The starting design is a 66-residue minibinder whose two helices lie against a mostly helical surface of RutR, a transcriptional regulator from Gammaproteobacteria.

Target sequence: MAIREYIRLKLEVSRDHPQASKLFCLEMLQGAPLLMGELTGDLKALVDEKSAIVSGWIDRGKLAPVDPQHLIFMIWATTQHYADFATQVEAVTGATLQDAAFFEQTVDNVQRMIIEGIRVR

Starting design: MSPKLKKLIRDIKLLYLKPNMLILREIIQEDDSDENVDKAAKKVPKKEKKDWGKMRKKVEKYIREN

In silico complex, binder last:
């Protein structure tokens, strides 16, 4: 399942490149003074293209009816949290994604919660 | 725009934005079934050999000064 794979890959990015994620997050929080052109250009075009593909899956009964853009944002927000707010995660749980057991637990929980929300019933 | 700021933009774009866009581009495809997207996993970007500590210090300084 593509969504299941996407969630794992995004958490791998959060595990392997947390500093890059934090830098991007800081840029976004400032209103993207440096990267707005990329957001409104190539990123928007890519999200629009992939949203149309997800809409096609929904129309063919492969996923439950959801807004594809909100699905993408949900995946980004939930996976990137573990990099962007790793300080909070560590303070609360005693772990980060650098802990292999915590990483697999995180993948399992994020995948389960999102997939249960989008699977056909 | 200063040369340091231009470099920071390029670093964020190359080291985070572009790799994440590549993942999104490859994992969601117009196949008839979402079960067929496993092929996209073999195109996942490799880890970058970049001095993240140095780039982070530049960003923190920029934010502190603005």
């Amino acid at each position: 399942m593509a969504i299941r794979e996407y969630i794992r890959l995004k958490l791998e990015v959060s595990r392997d490149h947390p500093q890059a994620s934090k830098l991007f997050c800081l840029e976004m929080l400032q209103g993207a003074p440096l990267l707005m052109g990329e957001l409104t250009g190539d990123l928007k075009a890519l999200v629009d293209e992939k949203s149309a593909i997800v809409s096609g899956w929904i129309d063919r009964g492969k996923l439950a009816p959801v807004d594809p853009q909100h699905l993408i944002f949900m995946i980004w927000a939930t996976t990137q949290h573990y990099a962007d707010f790793a300080t909070q995660v560590e303070a609360v749980t005693g772990a980060t994604l650098q802990d292999a057991a915590f990483f697999e637990q995180t993948v399992d929980n994020v995948q389960r919660m999102i997939i249960e929300g989008i699977r056909v019933r | 725009m200063s040369p340091k700021l231009k470099k920071l933009i390029r670093d964020i774009k190359l080291l985070y934005l572009k790799p994440n866009m590549l993942i999104l581009r490859e994992i969601i495809q117009e196949d008839d079934s979402d079960e067929n997207v496993d092929k996209a996993a073999k195109k996942v970007p490799k880890k970058e050999k970049k001095d993240w500590g140095k780039m982070r210090k530049k960003v923190e300084k920029y934010i502190r000064e603005n």

Binder helix 1 supplies most of the interface. Its Y16 and L17 meet target F24, while its M21, I23, L24 and I27 cover a patch that includes target Y6, L9, L43 and L46. The connecting loop reaches target I53 and W57, and helix 2 runs past target L9, A20 and L23.

Structures and binding changes alike come from a computer model's assessment of each variant, not from measurement. Each trial makes its replacements in the working design, the best binder so far.

## Trial 1: P45R

Q: What does P45R do in binder helix 2?

A: It is predicted to strengthen binding greatly and is carried forward. The proline has no stable target contact, whereas arginine forms salt bridges with target E5 and E12 and lies against target L9. Its positive tip and long stem seem well matched to acids flanking a leucine. Removing proline may also steady the helix.

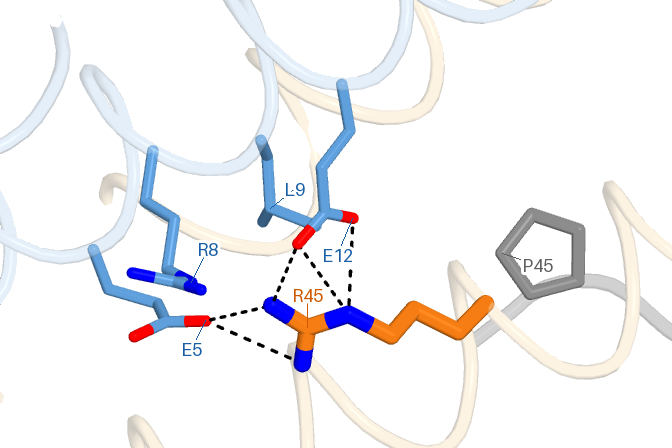
P45R near target E5, R8, L9 and E12, with the old binder overlaid on the new pose, the old side chain gray, the new one orange and target residues blue. Dashes in these pictures mark polar contacts in a single prediction; only those that persist from model to model count as bonds in the text.

## Trial 2: L14K

Q: Does adding a charge to helix 1 with L14K matter?

A: Predicted binding stays about the same, and the replacement is set aside. Neither leucine nor lysine holds a contact with the target.

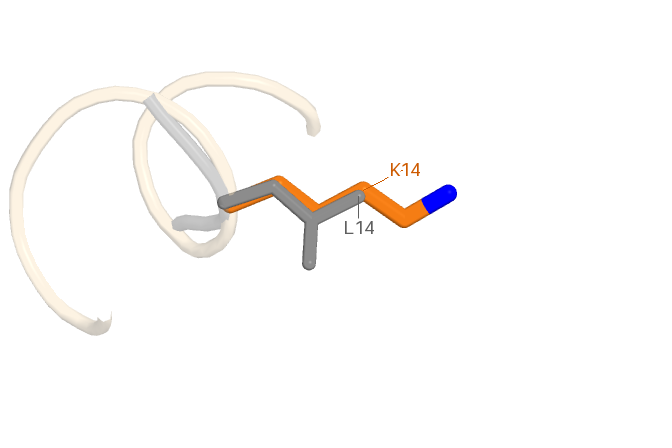
L14K, with no target residue close enough to draw.

## Trial 3: K13H

Q: How does the neighboring replacement K13H fare?

A: It leaves modelled binding essentially unchanged and is not kept. The working design's lysine has no steady partner, while histidine touches target L23, E27 and L35. Extra contacts need not improve a design.

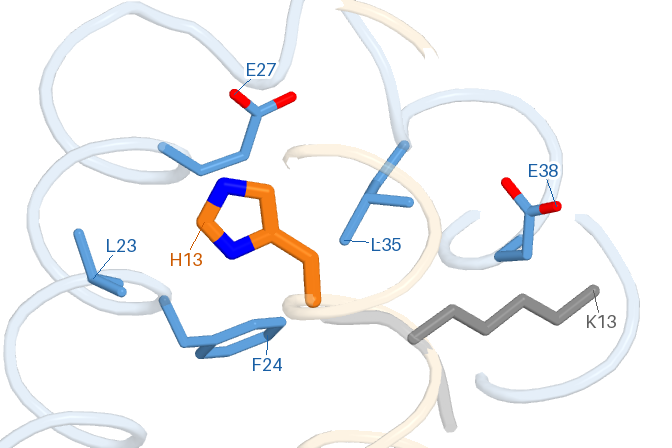
K13H beside target L23, F24, E27, L35 and E38.

## Trial 4: E30I

Q: What comes of E30I in the binder loop?

A: No real change in binding is predicted, so glutamate stays. Both side chains rest against target I53, a contact that apparently gains little from being more hydrophobic.

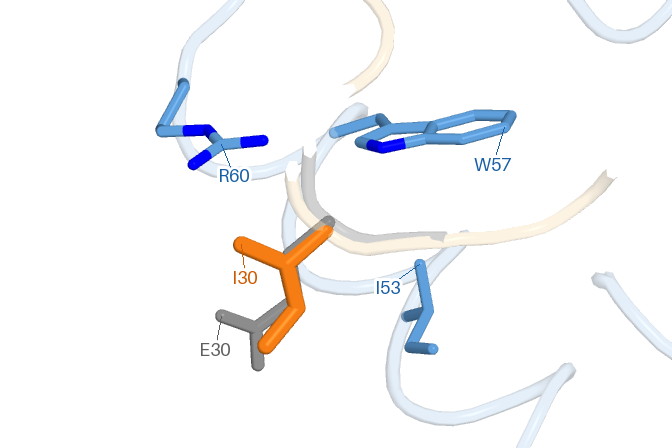
E30I near target I53, W57 and R60.

## Trial 5: W52F and R56K

Q: What happens when helix 2 takes W52F and R56K together?

A: Computed binding holds level, and neither is adopted. Phenylalanine meets target H17 as tryptophan does, and neither basic residue at binder position 56 engages the target steadily.

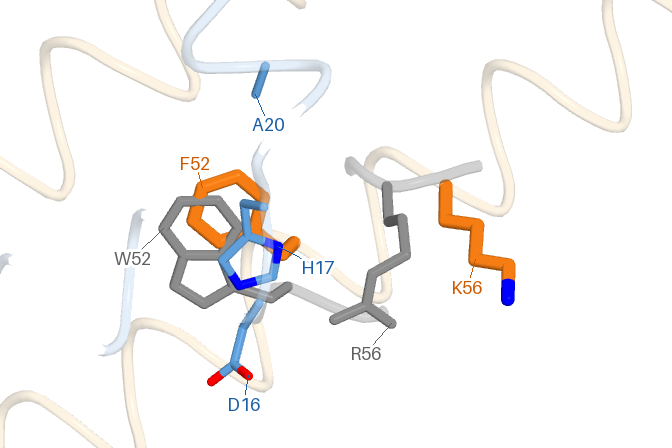
W52F and R56K, with target D16, H17 and A20.

## Trial 6: L14K and E48V

Q: What if L14K is paired with E48V in helix 2?

A: The pair is predicted to strengthen binding, and both join the working design. The glutamate only grazes target V13, and neither new side chain has a stable target contact, so direct contacts do not explain the gain. Elsewhere, binder L8 and I12 now meet target L23. Since L14K alone is neutral, E48V probably makes the difference, by itself or together with the lysine.

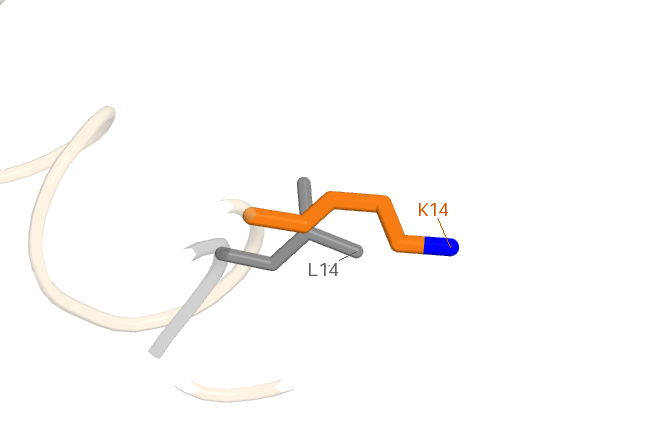
L14K, shown without target residues because none is near enough.

## Trial 7: Y16Q and E30P

Q: How do Y16Q in helix 1 and E30P in the loop act together?

A: They are predicted to weaken binding sharply and are dropped. Glutamine keeps tyrosine's contacts with target A20, S21 and F24, including the hydrogen bond to S21, but loses target V13. Proline still touches target I53. A polar amide may suit this largely nonpolar patch poorly, or proline may strain the loop; the trial cannot separate the two.

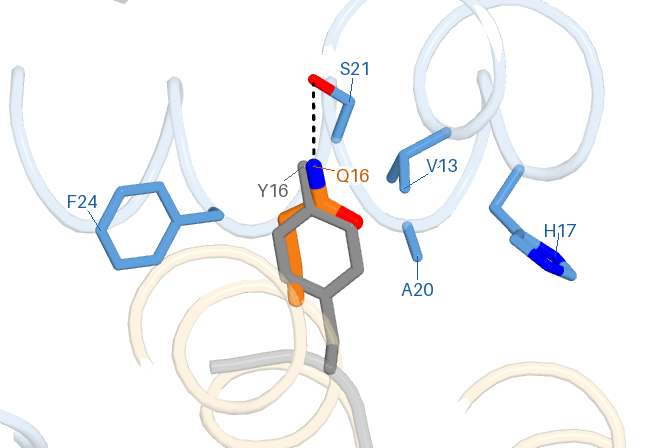
Y16Q among target V13, H17, A20, S21 and F24.

## Trial 8: I27F

Q: What does the larger side chain of I27F do at the end of helix 1?

A: Weaker binding is predicted, so isoleucine remains. Both residues touch target Y6 and L9, but the ring trades target A2 for E5. Binder I28 also loses target A2, and binder Y16 loses target V13, suggesting that the added bulk disturbs the fit.

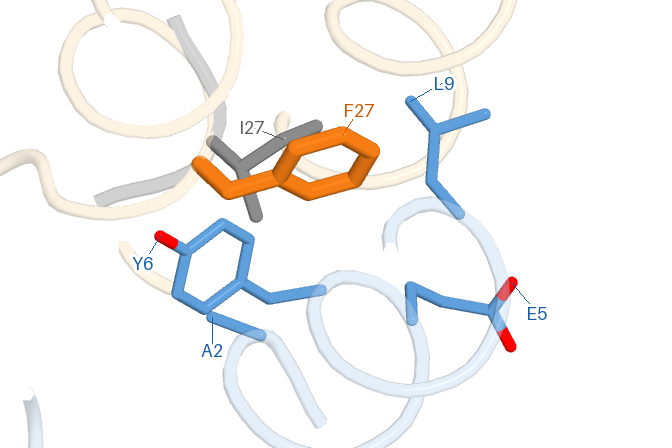
I27F beside target A2, E5, Y6 and L9.

## Trial 9: L8V and L17H

Q: What follows from changing two helix 1 leucines with L8V and L17H?

A: The combination is expected to weaken binding and is not kept. At position 8, the shorter valine loses target L23. At position 17, histidine retains target F24 but exchanges target E38 for L43. Either lost reach or added polarity could be responsible.

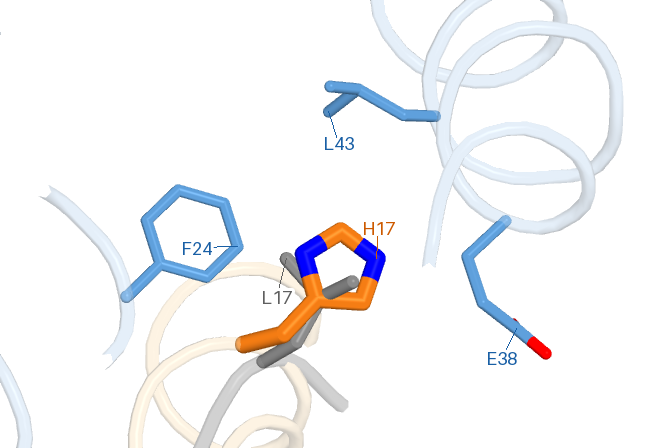
L17H near target F24, E38 and L43.

## Trial 10: R25K

Q: Does R25K, exchanging basic residues in helix 1, make a difference?

A: Binding is predicted to be much the same, and arginine stays. Lysine preserves the contacts with target L46 and K50, including the backbone hydrogen bond to K50. Its added salt bridge to target E49 brings no evident benefit.

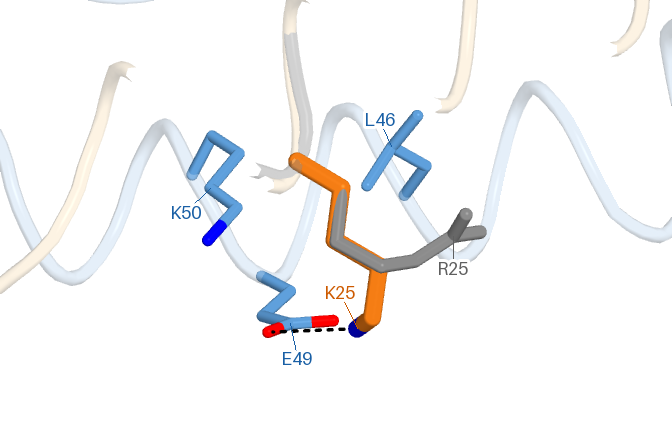
R25K with target L46, E49 and K50.

## Trial 11: I9Y and L17K

Q: How does the design respond to I9Y and L17K in helix 1?

A: Modelled binding weakens, and both are discarded. Tyrosine keeps isoleucine's contact with target L34 and gains target L23, but loses target E27 and L35. Lysine forms a salt bridge with target E38 while giving up target F24. Losing that nonpolar contact may be costly, though neither replacement is tested alone.

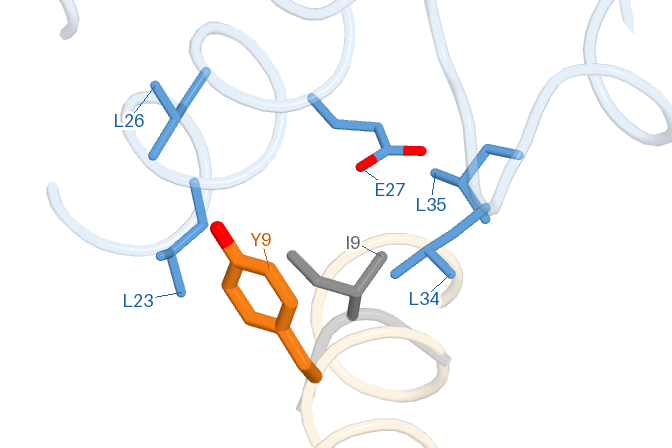
I9Y among target L23, L26, E27, L34 and L35.

## Trial 12: L17T

Q: What does L17T do on its own?

A: It is predicted to weaken binding, so leucine is retained. Leucine spans target F24 and E38, while threonine reaches only F24. A fairly large hydrophobic side chain seems preferred here, which also fits the histidine and lysine variants.

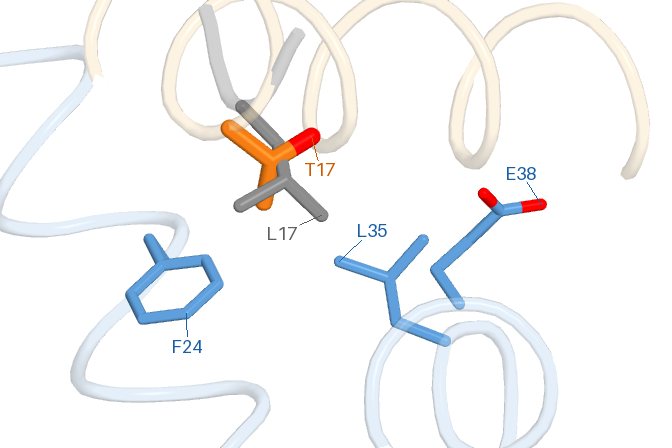
L17T near target F24, L35 and E38.

## Trial 13: P19T

Q: What is the effect of P19T within helix 1?

A: Stronger binding is predicted, and threonine enters the working design. Proline makes no lasting target contact, and threonine merely brushes target V13. The benefit may instead come from restoring a backbone NH group to the helix. Contacts shift along that helix too, with binder R10 gaining target L34 and binder K13 gaining target L23 and E27.

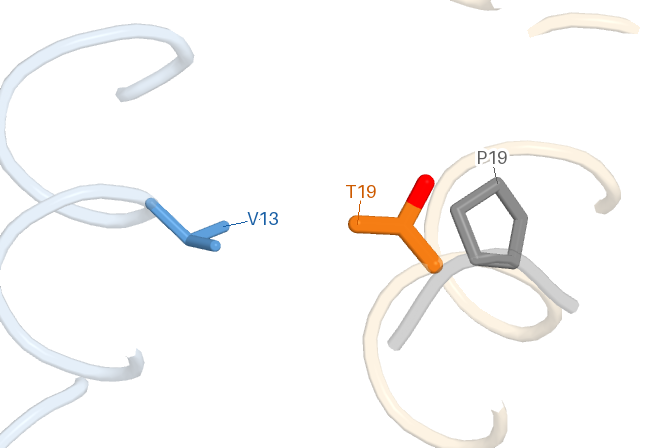
P19T beside target V13.

## Trial 14: D34T

Q: Does D34T at the start of helix 2 change anything?

A: Expected binding hardly moves, and aspartate stays. Threonine loses the hydrogen bond to the backbone of target M1, so that bond appears dispensable.

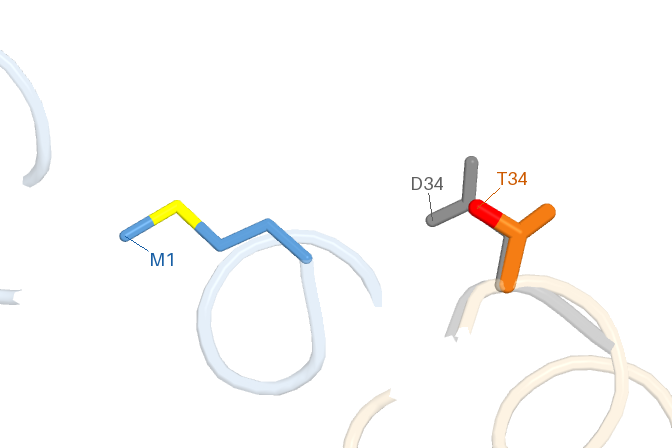
D34T near target M1.

## Trial 15: I9H and A41V

Q: What results from I9H in helix 1 with A41V in helix 2?

A: The pair has no clear effect on predicted binding and is not adopted. Histidine touches target L23, as isoleucine now does. Valine keeps alanine's contact with target E5 and adds target L9, while binder R45 loses its salt bridge to target E5. Gains and losses may cancel.

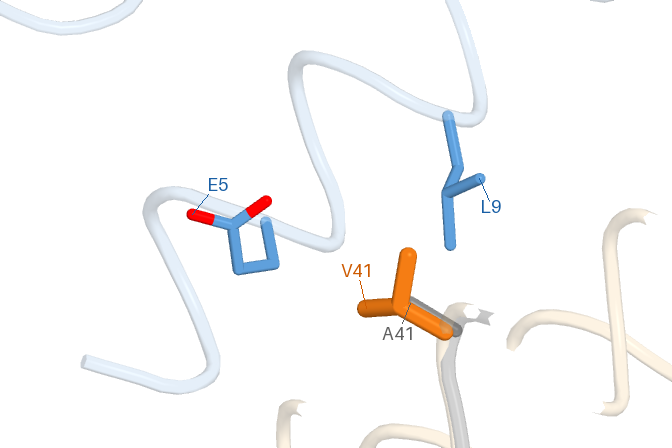
A41V beside target E5 and L9.

## Trial 16: Y16L

Q: What happens when Y16L removes an aromatic ring from helix 1?

A: Predicted binding is about equal, so tyrosine remains. Leucine still covers target A20, S21 and F24, without the contact to target V13 or the hydrogen bond to S21. Neither seems essential, so losing V13 is unlikely by itself to explain trial 7.

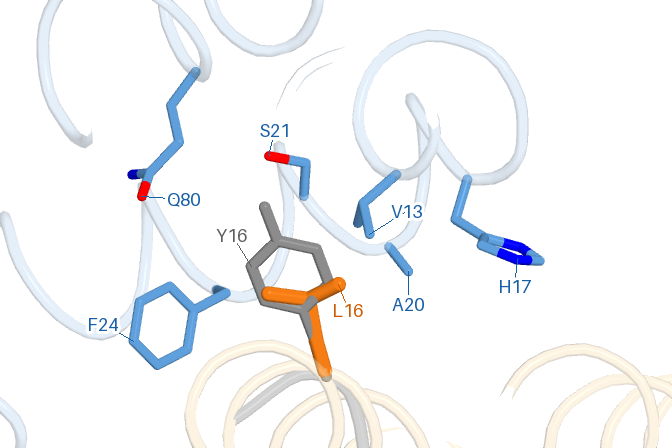
Y16L among target V13, H17, A20, S21, F24 and Q80.

## The resulting design

The best design overall comes from trial 13. It carries L14K, P19T, P45R and E48V, and is predicted to bind far more strongly than the start, with a confidently modelled interface.

Final sequence: MSPKLKKLIRDIKKLYLKTNMLILREIIQEDDSDENVDKAAKKVRKKVKKDWGKMRKKVEKYIREN

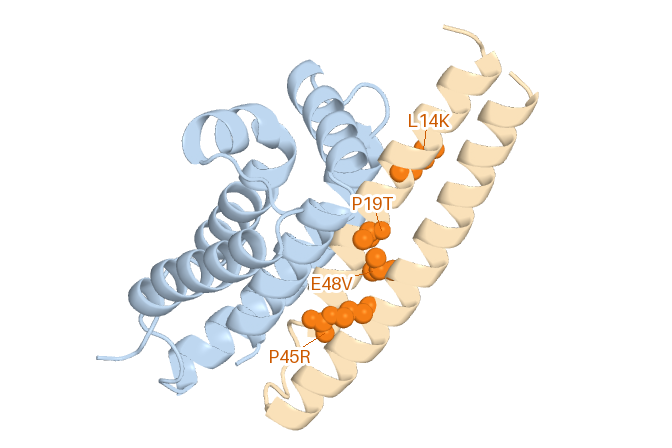
The whole final complex, with the target pale blue, the binder pale orange and side chains that differ from the start as orange spheres.

## What RutR wants from a binder

The predictions favor a hydrophobic face on binder helix 1. Around target F24, that means tyrosine or leucine at position 16 and leucine at 17. Against target Y6 and L9, isoleucine is preferred to phenylalanine at 27. Binder M21, I23, L24 and the loop's I28 extend this face, and binder N20 hydrogen-bonds to target K10, although no trial varies them.

On helix 2, the predictions strongly favor arginine over proline at 45, within reach of target E5 and E12. They also favor threonine over proline at 19 in helix 1 and, alongside binder K14, valine over glutamate at 48, so positions with little direct contact deserve attention.

The modelled results argue against extra bulk at binder position 27, a small or polar residue at 17, and glutamine at 16 combined with proline at 30. They also caution against choosing a side chain merely because it adds a contact or a salt bridge.